Target, a bacterial TnsA endonuclease N-terminal domain-containing protein: MQKKNYKGRCEKKELTKSKETCRFFGDIQSAYGDILENDPKVTEIICNMPMEGLELGEYTSDFVCKLSDSTYMVRECVQRKHLIKPKTVKELEESRKFWAKHGISNWGIVTNKEEYHEGQP

Starting design, a 90-residue minibinder: QREREREREREREEELAALFALLLKILAEEEGNDDVNEEVFFTIELINKKGQQVFQMRFQAPKGKKLSEEAIKEIKEALEEFYEVFEKLQ

Predicted complex (target, then binder):
Amino acid sequence: MQKKNYKGRCEKKELTKSKETCRFFGDIQSAYGDILENDPKVTEIICNMPMEGLELGEYTSDFVCKLSDSTYMVRECVQRKHLIKPKTVKELEESRKFWAKHGISNWGIVTNKEEYHEGQP
Amino acid sequence: QREREREREREREEELAALFALLLKILAEEEGNDDVNEEVFFTIELINKKGQQVFQMRFQAPKGKKLSEEAIKEIKEALEEFYEVFEKLQ
């Protein structure tokens, strides 16, 4: 989850399932984009989907996808070390509530198994 | 030193405790809501450094219903099993 106008370093990828070039802000989001691209159950990918009306301000969800059964899912990418931060927890709760109100109950997080080395942002 | 190993273990336990608190808060906040009879889902996926999904866990509860003590216990047990997968996959 990122603020709408976040200006951090990103990786750009052209995904066949996305109408626009995807901007990935971190290794988890970039890796999960490739997983979604290769998942036969995923038919459409929207990267960095804006969420309007959050109390926290304007944020984007990392992925909103259309599935082959015509349902939608949301995935928020988060480093495991950030899960103990109250701000991160609140951001994730706001995302889940937002998408539940918009009729998308298939919501989840994507996190890293391995801990990152020192010096990674 | 063993203190460094214990400190990393505490960090992992704190991360799991944070996931558990988040999951309970999501499910408990739906308890007093009179909205439609829909299910609440919470999915956790793990990605390794090679960019592969190595684990997925899904939690599901009826919206607007209070979690029983048995359901809370089952959630705790599932998260503890998840943590053991972390240990084995390292």

The site centres on a target strand running from W107 to N112, with which the binder's first strand pairs through backbone hydrogen bonds from T43, E45 and I47. The binder's first helix lies against a helical surface that mixes the target's nonpolar L83 and I84 with its charged R80, E93 and R96. Another target helix supplies Y32 and I35, and a target loop runs from K113 to Y116.

All structures and binding outcomes here are computed predictions, not measurements. Each candidate is made from, and compared with, the best design so far, called the incumbent. Residues belong to the binder unless marked as the target's.

## Candidate 1: N33G, F86I

With N33G in a loop and F86I in the second helix, the design scores far above the start and becomes the incumbent. F86 lies against target R80 and K113, whereas the smaller isoleucine keeps only the arginine contact. Elsewhere, L46 reaches target N112 and I47 reaches target I28, so less bulk may let the strand settle differently. Position 33 has no lasting contact before or after, but glycine could ease the loop's geometry, and neither substitution can take sole credit.

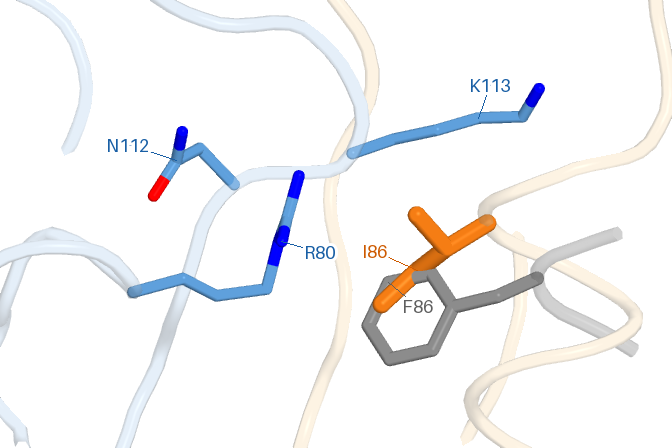
F86I near target R80, N112 and K113, with the old side chain gray, the new one orange and target residues blue. Here and below, any dashes link polar atoms that lie close in one sampled model; the description keeps to bonds found in a majority of the models.

## Candidate 2: L22R, F41Y

Pairing L22R in the first helix with F41Y in the first strand scores far below the incumbent. L22 grazes target V89, L92 and E93, while the arginine only brushes target I84. Y41 keeps the contact with target S105, adds a backbone hydrogen bond to it and reaches target N106. However, the binder shifts, and K25 loses its salt bridge to target E93. A long, charged side chain may fit poorly on the partly nonpolar surface facing position 22.

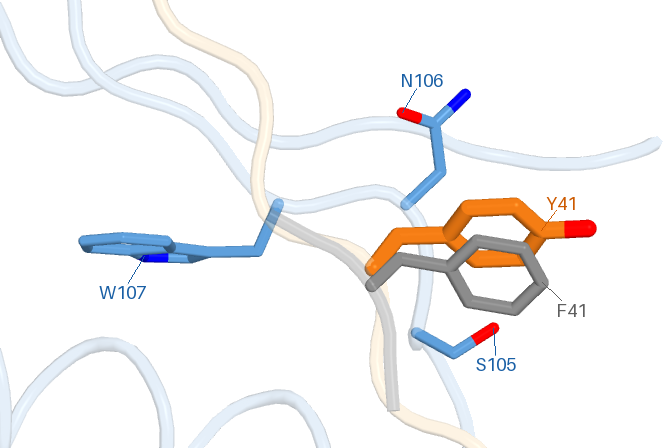
F41Y beside target S105, N106 and W107.

## Candidate 3: E14R, K25R, G32D

E14R and K25R in the first helix, with G32D in a loop, score about level with the incumbent and are not kept. Arginine at 25 preserves lysine's positive charge and its salt bridge to target E93. Position 14 still only skims target I84, and position 32 remains without a stable partner.

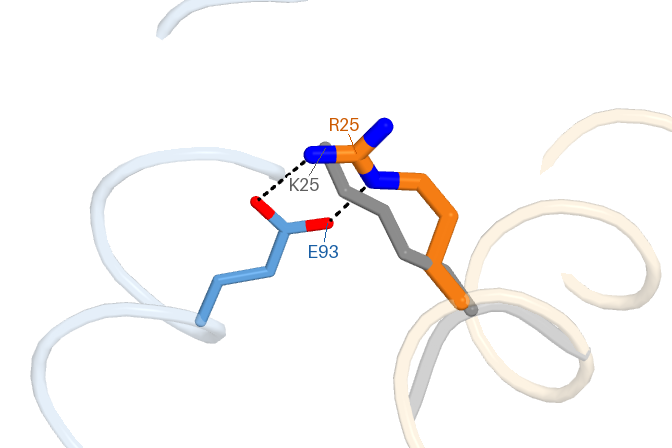
K25R beside target E93.

## Candidate 4: F42G, I44L, Q90L

This candidate carries F42G and I44L in the first strand and Q90L at the C-terminus, and it scores far below the incumbent. F42 rests on target W107 and I109, and I44 also on target I109, but their replacements make only glancing contact. L90 gains packing and a backbone hydrogen bond with target K113. The strand is a plausible source of the drop, since glycine removes a side chain and both replacements favor strands less than the originals.

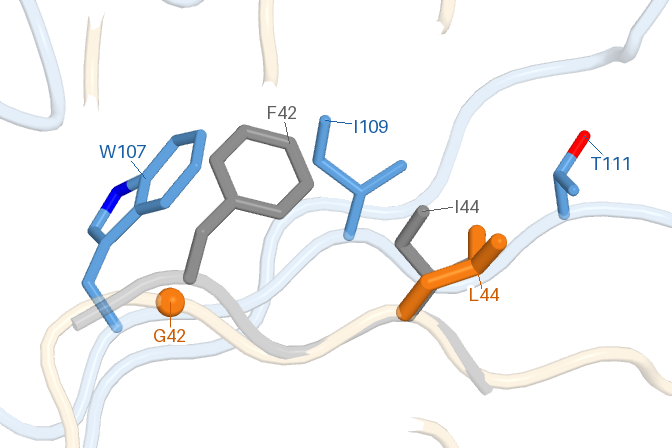
F42G and I44L opposite target W107, I109 and T111.

## Candidate 5: V54I

V54I, in the second strand, scores much the same as the incumbent, which stays. The added carbon turns a light touch on target K113 into packing. Other contacts with that lysine rearrange, with L89 gaining one and N48 and K88 losing theirs, so gains and losses may cancel.

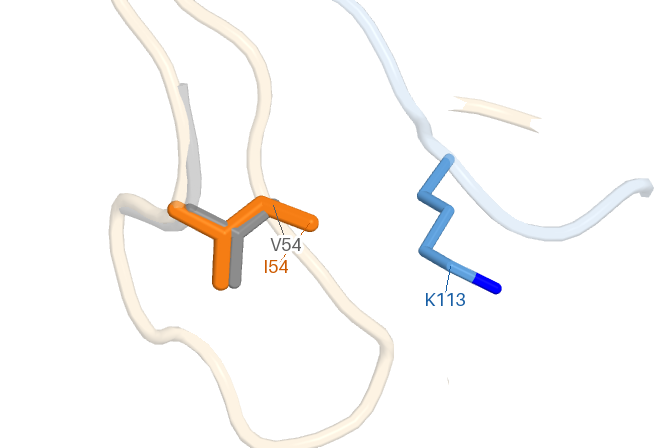
V54I next to target K113.

## Candidate 6: E11Q, G32D

Combining E11Q in the first helix with G32D in a loop leaves the score essentially unchanged, and neither is adopted here. E11 has no persistent contact, and glutamine only grazes target K81 and E115. Position 32 stays off the interface, although neighbouring E31 gains a salt bridge to target R96. An added ion pair does not guarantee a better score.

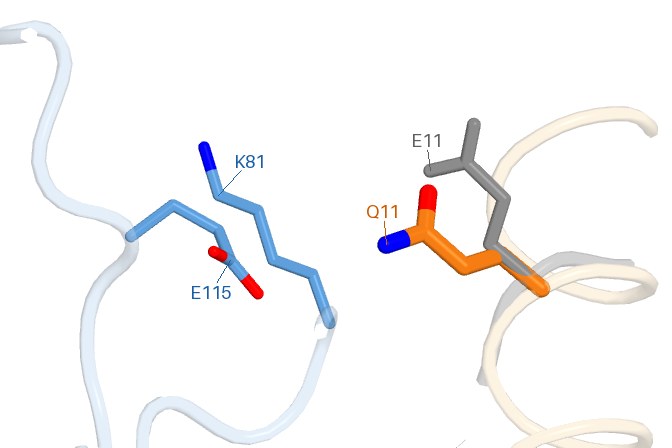
E11Q near target K81 and E115.

## Candidate 7: E45T, F82W, K88L

E45T in the first strand, F82W in the second helix and K88L in the tail together score far below the incumbent. E45 forms a hydrogen bond with target Y32 and a salt bridge with target R75. Threonine, short and uncharged, loses both while preserving the backbone pairing. W82 meets target T111 as phenylalanine does, but L88 gives up a backbone hydrogen bond to target K113. The lost polar contacts offer a likely explanation, though their effects cannot be separated.

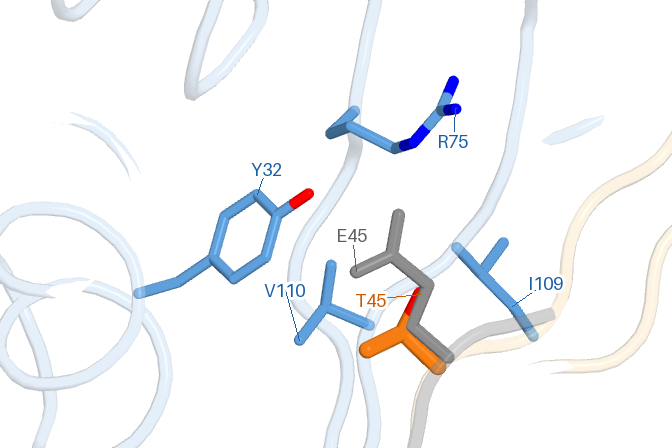
E45T among target Y32, R75, I109 and V110.

## Candidate 8: E11Q, I44V, Q53I

E11Q returns alongside I44V in the first strand and Q53I in a loop, and the candidate scores above the incumbent. All three substitutions carry forward. Q53 hardly reaches target I35, whereas isoleucine makes a nonpolar contact with it. V44 retains isoleucine's strand-friendly branching and its contact with target I109, and Q11 only skims target K81 and I84. The new contact at 53 is an attractive explanation, but it is never tested alone.

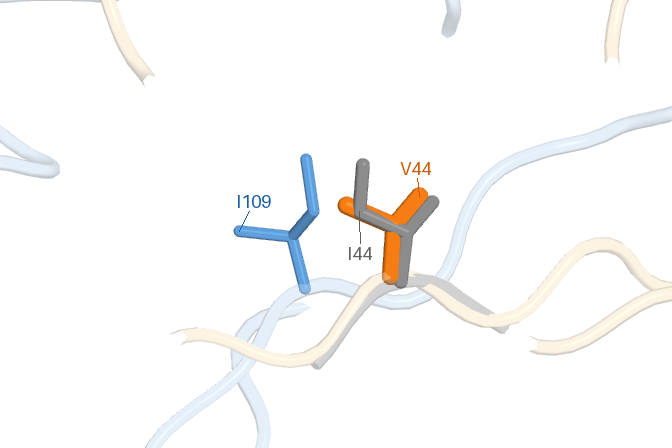
I44V opposite target I109.

## Candidate 9: V44D

On its own, V44D scores far below the new incumbent. Valine sits against target I109 within the strand pairing, and with aspartate the binder cannot be placed reliably. The likely cost is burying a charge against a hydrocarbon side chain, compounded by aspartate's low preference for strands.

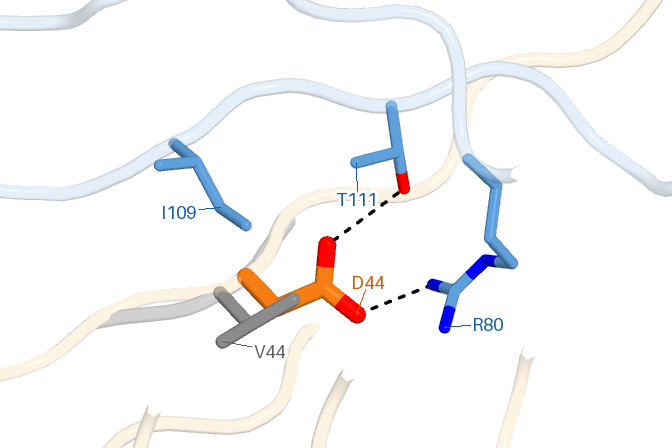
V44D with target R80, I109 and T111.

## Candidate 10: D35K, F41P

The loop substitution D35K and the strand substitution F41P score below the incumbent. Position 35 has no regular target partner in either form. Proline trades phenylalanine's contact with target S105 for target N106, and adjacent F42 loses target I109. With its constrained backbone and missing amide hydrogen, proline may distort this end of the strand.

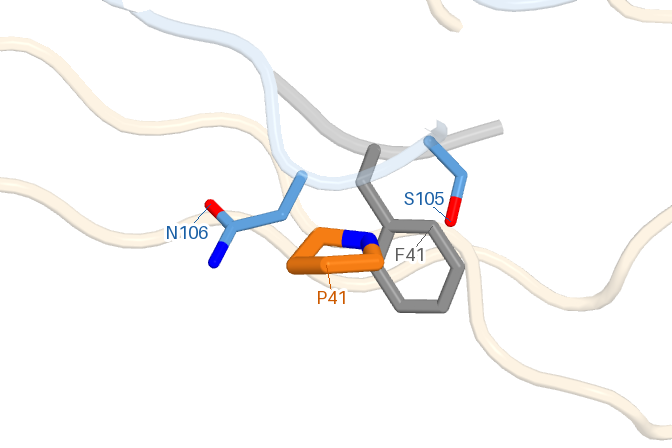
F41P beside target S105 and N106.

## Candidate 11: K25Y, N48R, I86Y

With K25Y and I86Y in the helices and N48R in a loop, the score falls far below the incumbent's. Beforehand, K25 pairs with target E93, N48 lies against target K113, and I86 meets target R80. The variant has no dependable predicted placement, so its contacts are unknown. Removing the charge at 25 or adding bulk at 48 or 86 could each contribute.

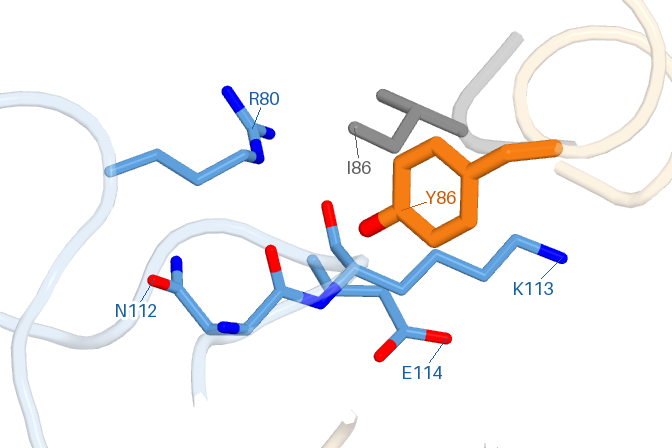
I86Y near target R80, N112, K113 and E114, with the variant overlaid on the earlier design's pose.

## Candidate 12: E15Q, K25M, F82N

Three helix substitutions, E15Q, K25M and F82N, score far below the incumbent. Q15 still touches target R80 but cannot form glutamate's salt bridge. M25 leaves target E93 for target V89, and N82 loses phenylalanine's packing against target R80 and T111. The binder also shifts, suggesting that these charges and the aromatic ring collectively help position the helices.

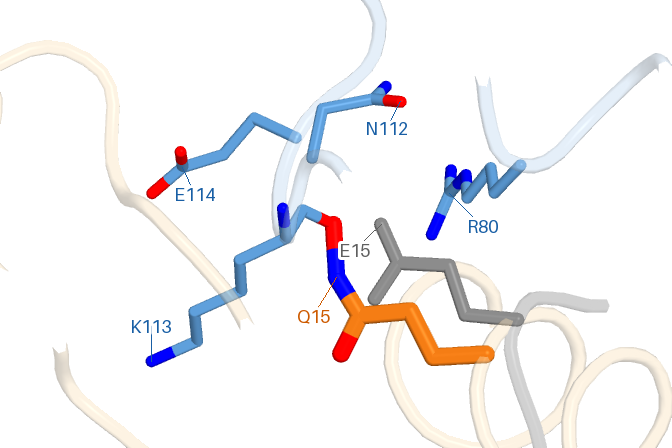
E15Q near target R80, N112, K113 and E114, with the old binder overlaid on the new pose.

## Candidate 13: F42Y

F42Y adds just a hydroxyl to a first-strand side chain and scores far below the incumbent. The ring stays on target W107 but leaves target I109. Elsewhere, A18 loses target L83, and E29 loses its salt bridge to target R96. The longer, more polar side chain may be hard to accommodate without disturbing the first helix.

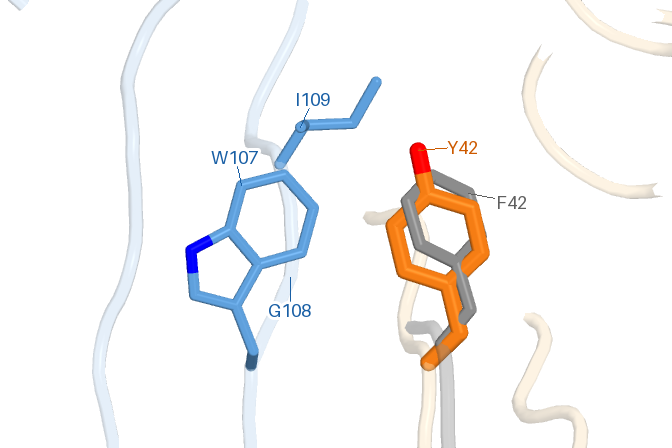
F42Y opposite target W107, G108 and I109.

## Candidate 14: K49Y

In the loop after the first strand, K49Y also scores far below the incumbent. Lysine lies along target E114 and Y116 and donates a hydrogen bond to the backbone of target E115. Tyrosine keeps only the backbone hydrogen bond to target E114, and K88 loses its bond to target K113. A flexible, positive side chain appears to suit this acidic loop better than a rigid ring.

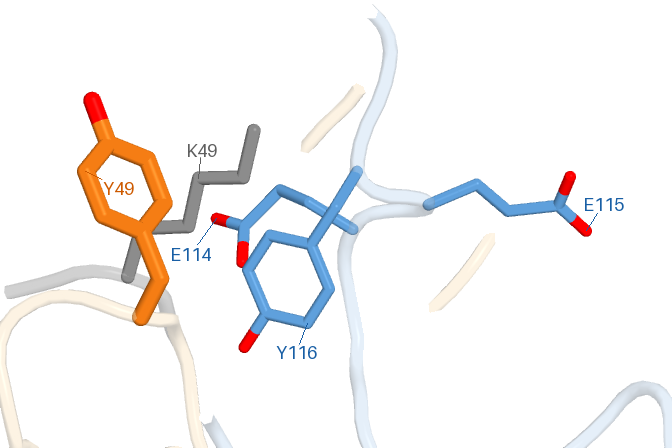
K49Y alongside target E114, E115 and Y116.

## Candidate 15: E15D, F42D

E15D in the first helix and F42D in the first strand give a score far below the incumbent's. No trustworthy arrangement of the complex emerges, so any explanation rests on the old contacts. A shorter acid at 15 may struggle to reach target R80, while D42 puts a charge where phenylalanine covers the target's nonpolar W107 and I109.

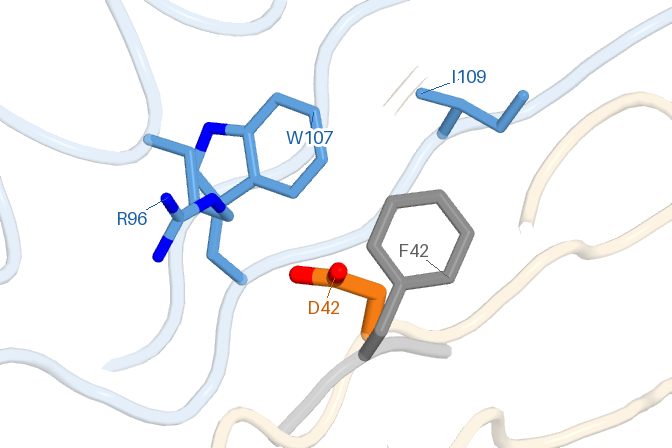
F42D with target R96, W107 and I109.

## Candidate 16: A18D, F41Y

When A18D in the first helix accompanies F41Y, the candidate scores far below the incumbent. Alanine nestles against target L83 and I84, and aspartate holds neither. Y41 again adds target N106 to its contact with target S105, but the binder moves and loses its salt bridges to target E93 and R96. Charge on a nonpolar patch is a plausible cause, although tyrosine may share the blame, since both candidates containing F41Y shift and fall.

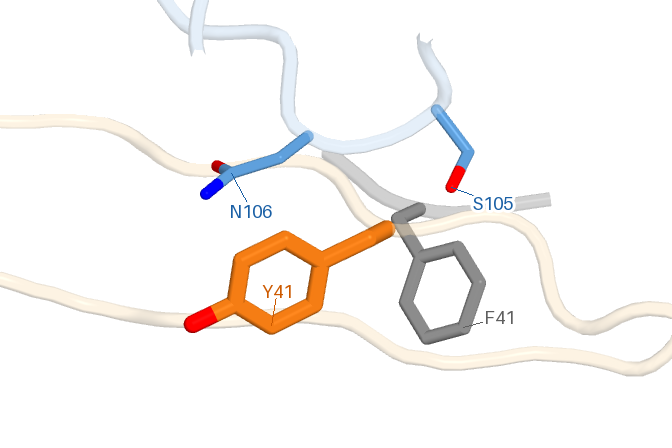
F41Y next to target S105 and N106.

## Candidate 17: N48I

The single loop substitution N48I scores far below the incumbent. Asparagine rests against target K113, while the variant's position on the target is uncertain. The contacts alone do not explain so large a drop. Asparagine can adopt turn conformations that branched isoleucine resists, so the loop's shape may be at stake.

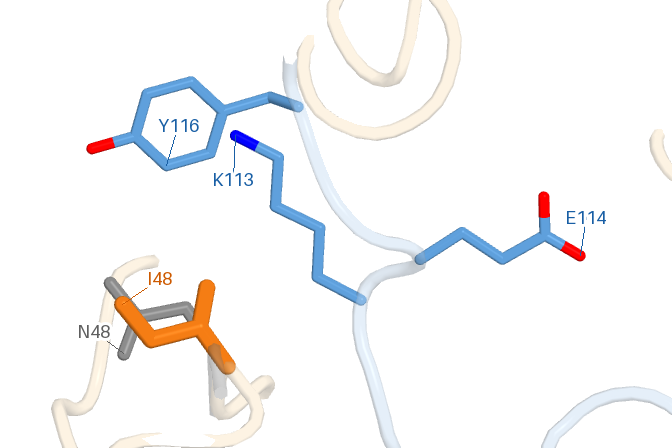
N48I with target K113, E114 and Y116.

## Candidate 18: E14R, I47L

E14R in the first helix and I47L in the first strand score on a par with the incumbent and are not retained. Leucine preserves the backbone bonds to target T111 and K113 and the packing on target V110, while exchanging target I28 for target Y32 and I35. Either aliphatic shape seems acceptable here. Position 14 remains marginal, brushing target I84.

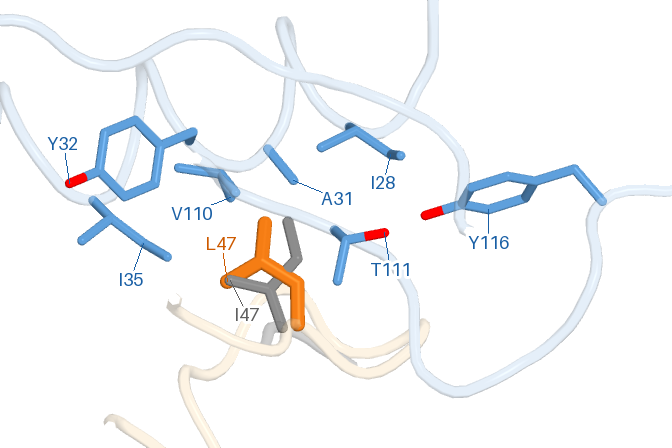
I47L among target I28, A31, Y32, I35, V110, T111 and Y116.

## Candidate 19: F42V

F42V, alone in the first strand, scores above the incumbent and replaces it. Valine keeps the contact with target W107 and gives up target I109. Tyrosine loses that same contact with the opposite outcome, so the loss cannot by itself explain either result. Valine's compact, nonpolar shape and preference for strands may let the pairing form more comfortably.

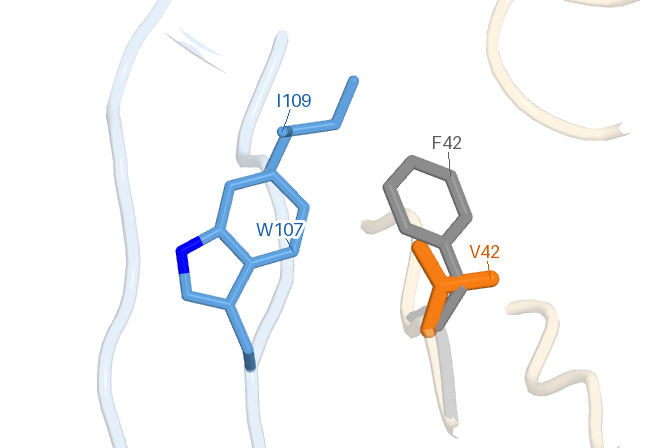
F42V opposite target W107 and I109.

## The resulting design

The best design overall is candidate 19: QRERERERERQREEELAALFALLLKILAEEEGGDDVNEEVFVTVELINKKGQIVFQMRFQAPKGKKLSEEAIKEIKEALEEFYEVIEKLQ

It carries E11Q, N33G, F42V, I44V, Q53I and F86I. It scores far above the start, and its interface is predicted with confidence.

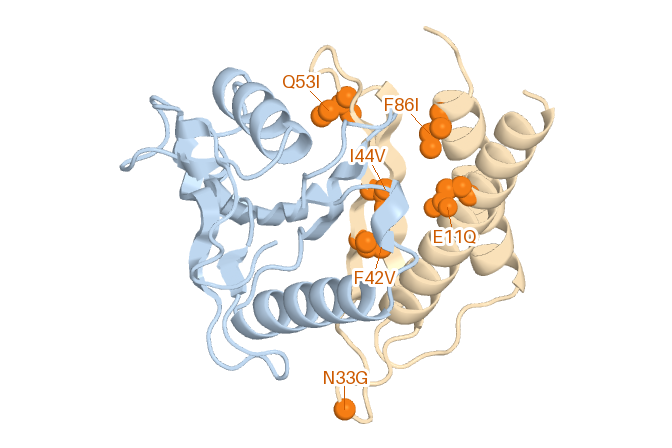
The whole final complex, with the target pale blue, the binder pale orange and side chains that differ from the start as orange spheres.

## What this target wants

The predictions favor a binder strand whose backbone at 43, 45 and 47 pairs with target W107, I109, T111 and K113. Compact, branched, nonpolar side chains suit positions 42 and 44, facing target W107 and I109. Glutamate at 45 complements target Y32 and R75, and either isoleucine or leucine fits at 47. In the following loop, single substitutions support keeping N48 and K49.

Around that strand, the evidence comes mostly from combined substitutions and is less certain. The favored designs match charges, with E15 facing target R80, K25 facing target E93 and E29 facing target R96. Arginine also appears acceptable at 25. They keep A18 small beside target L83 and I84, retain leucine at 22, and place nonpolar I53 on target I35, F82 on target R80 and T111, and I86 on target R80.

The predictions most clearly disfavor tyrosine at 42 or 49, aspartate at 44 and isoleucine at 48. More tentatively, they argue against glycine or proline in the pairing strand, charge at 18, 22 or 42, and removal of the salt bridges at 15, 25 and 45. Extra bulk is no reliable route to stronger predicted binding: the best design has smaller side chains than the start at 42, 44 and 86.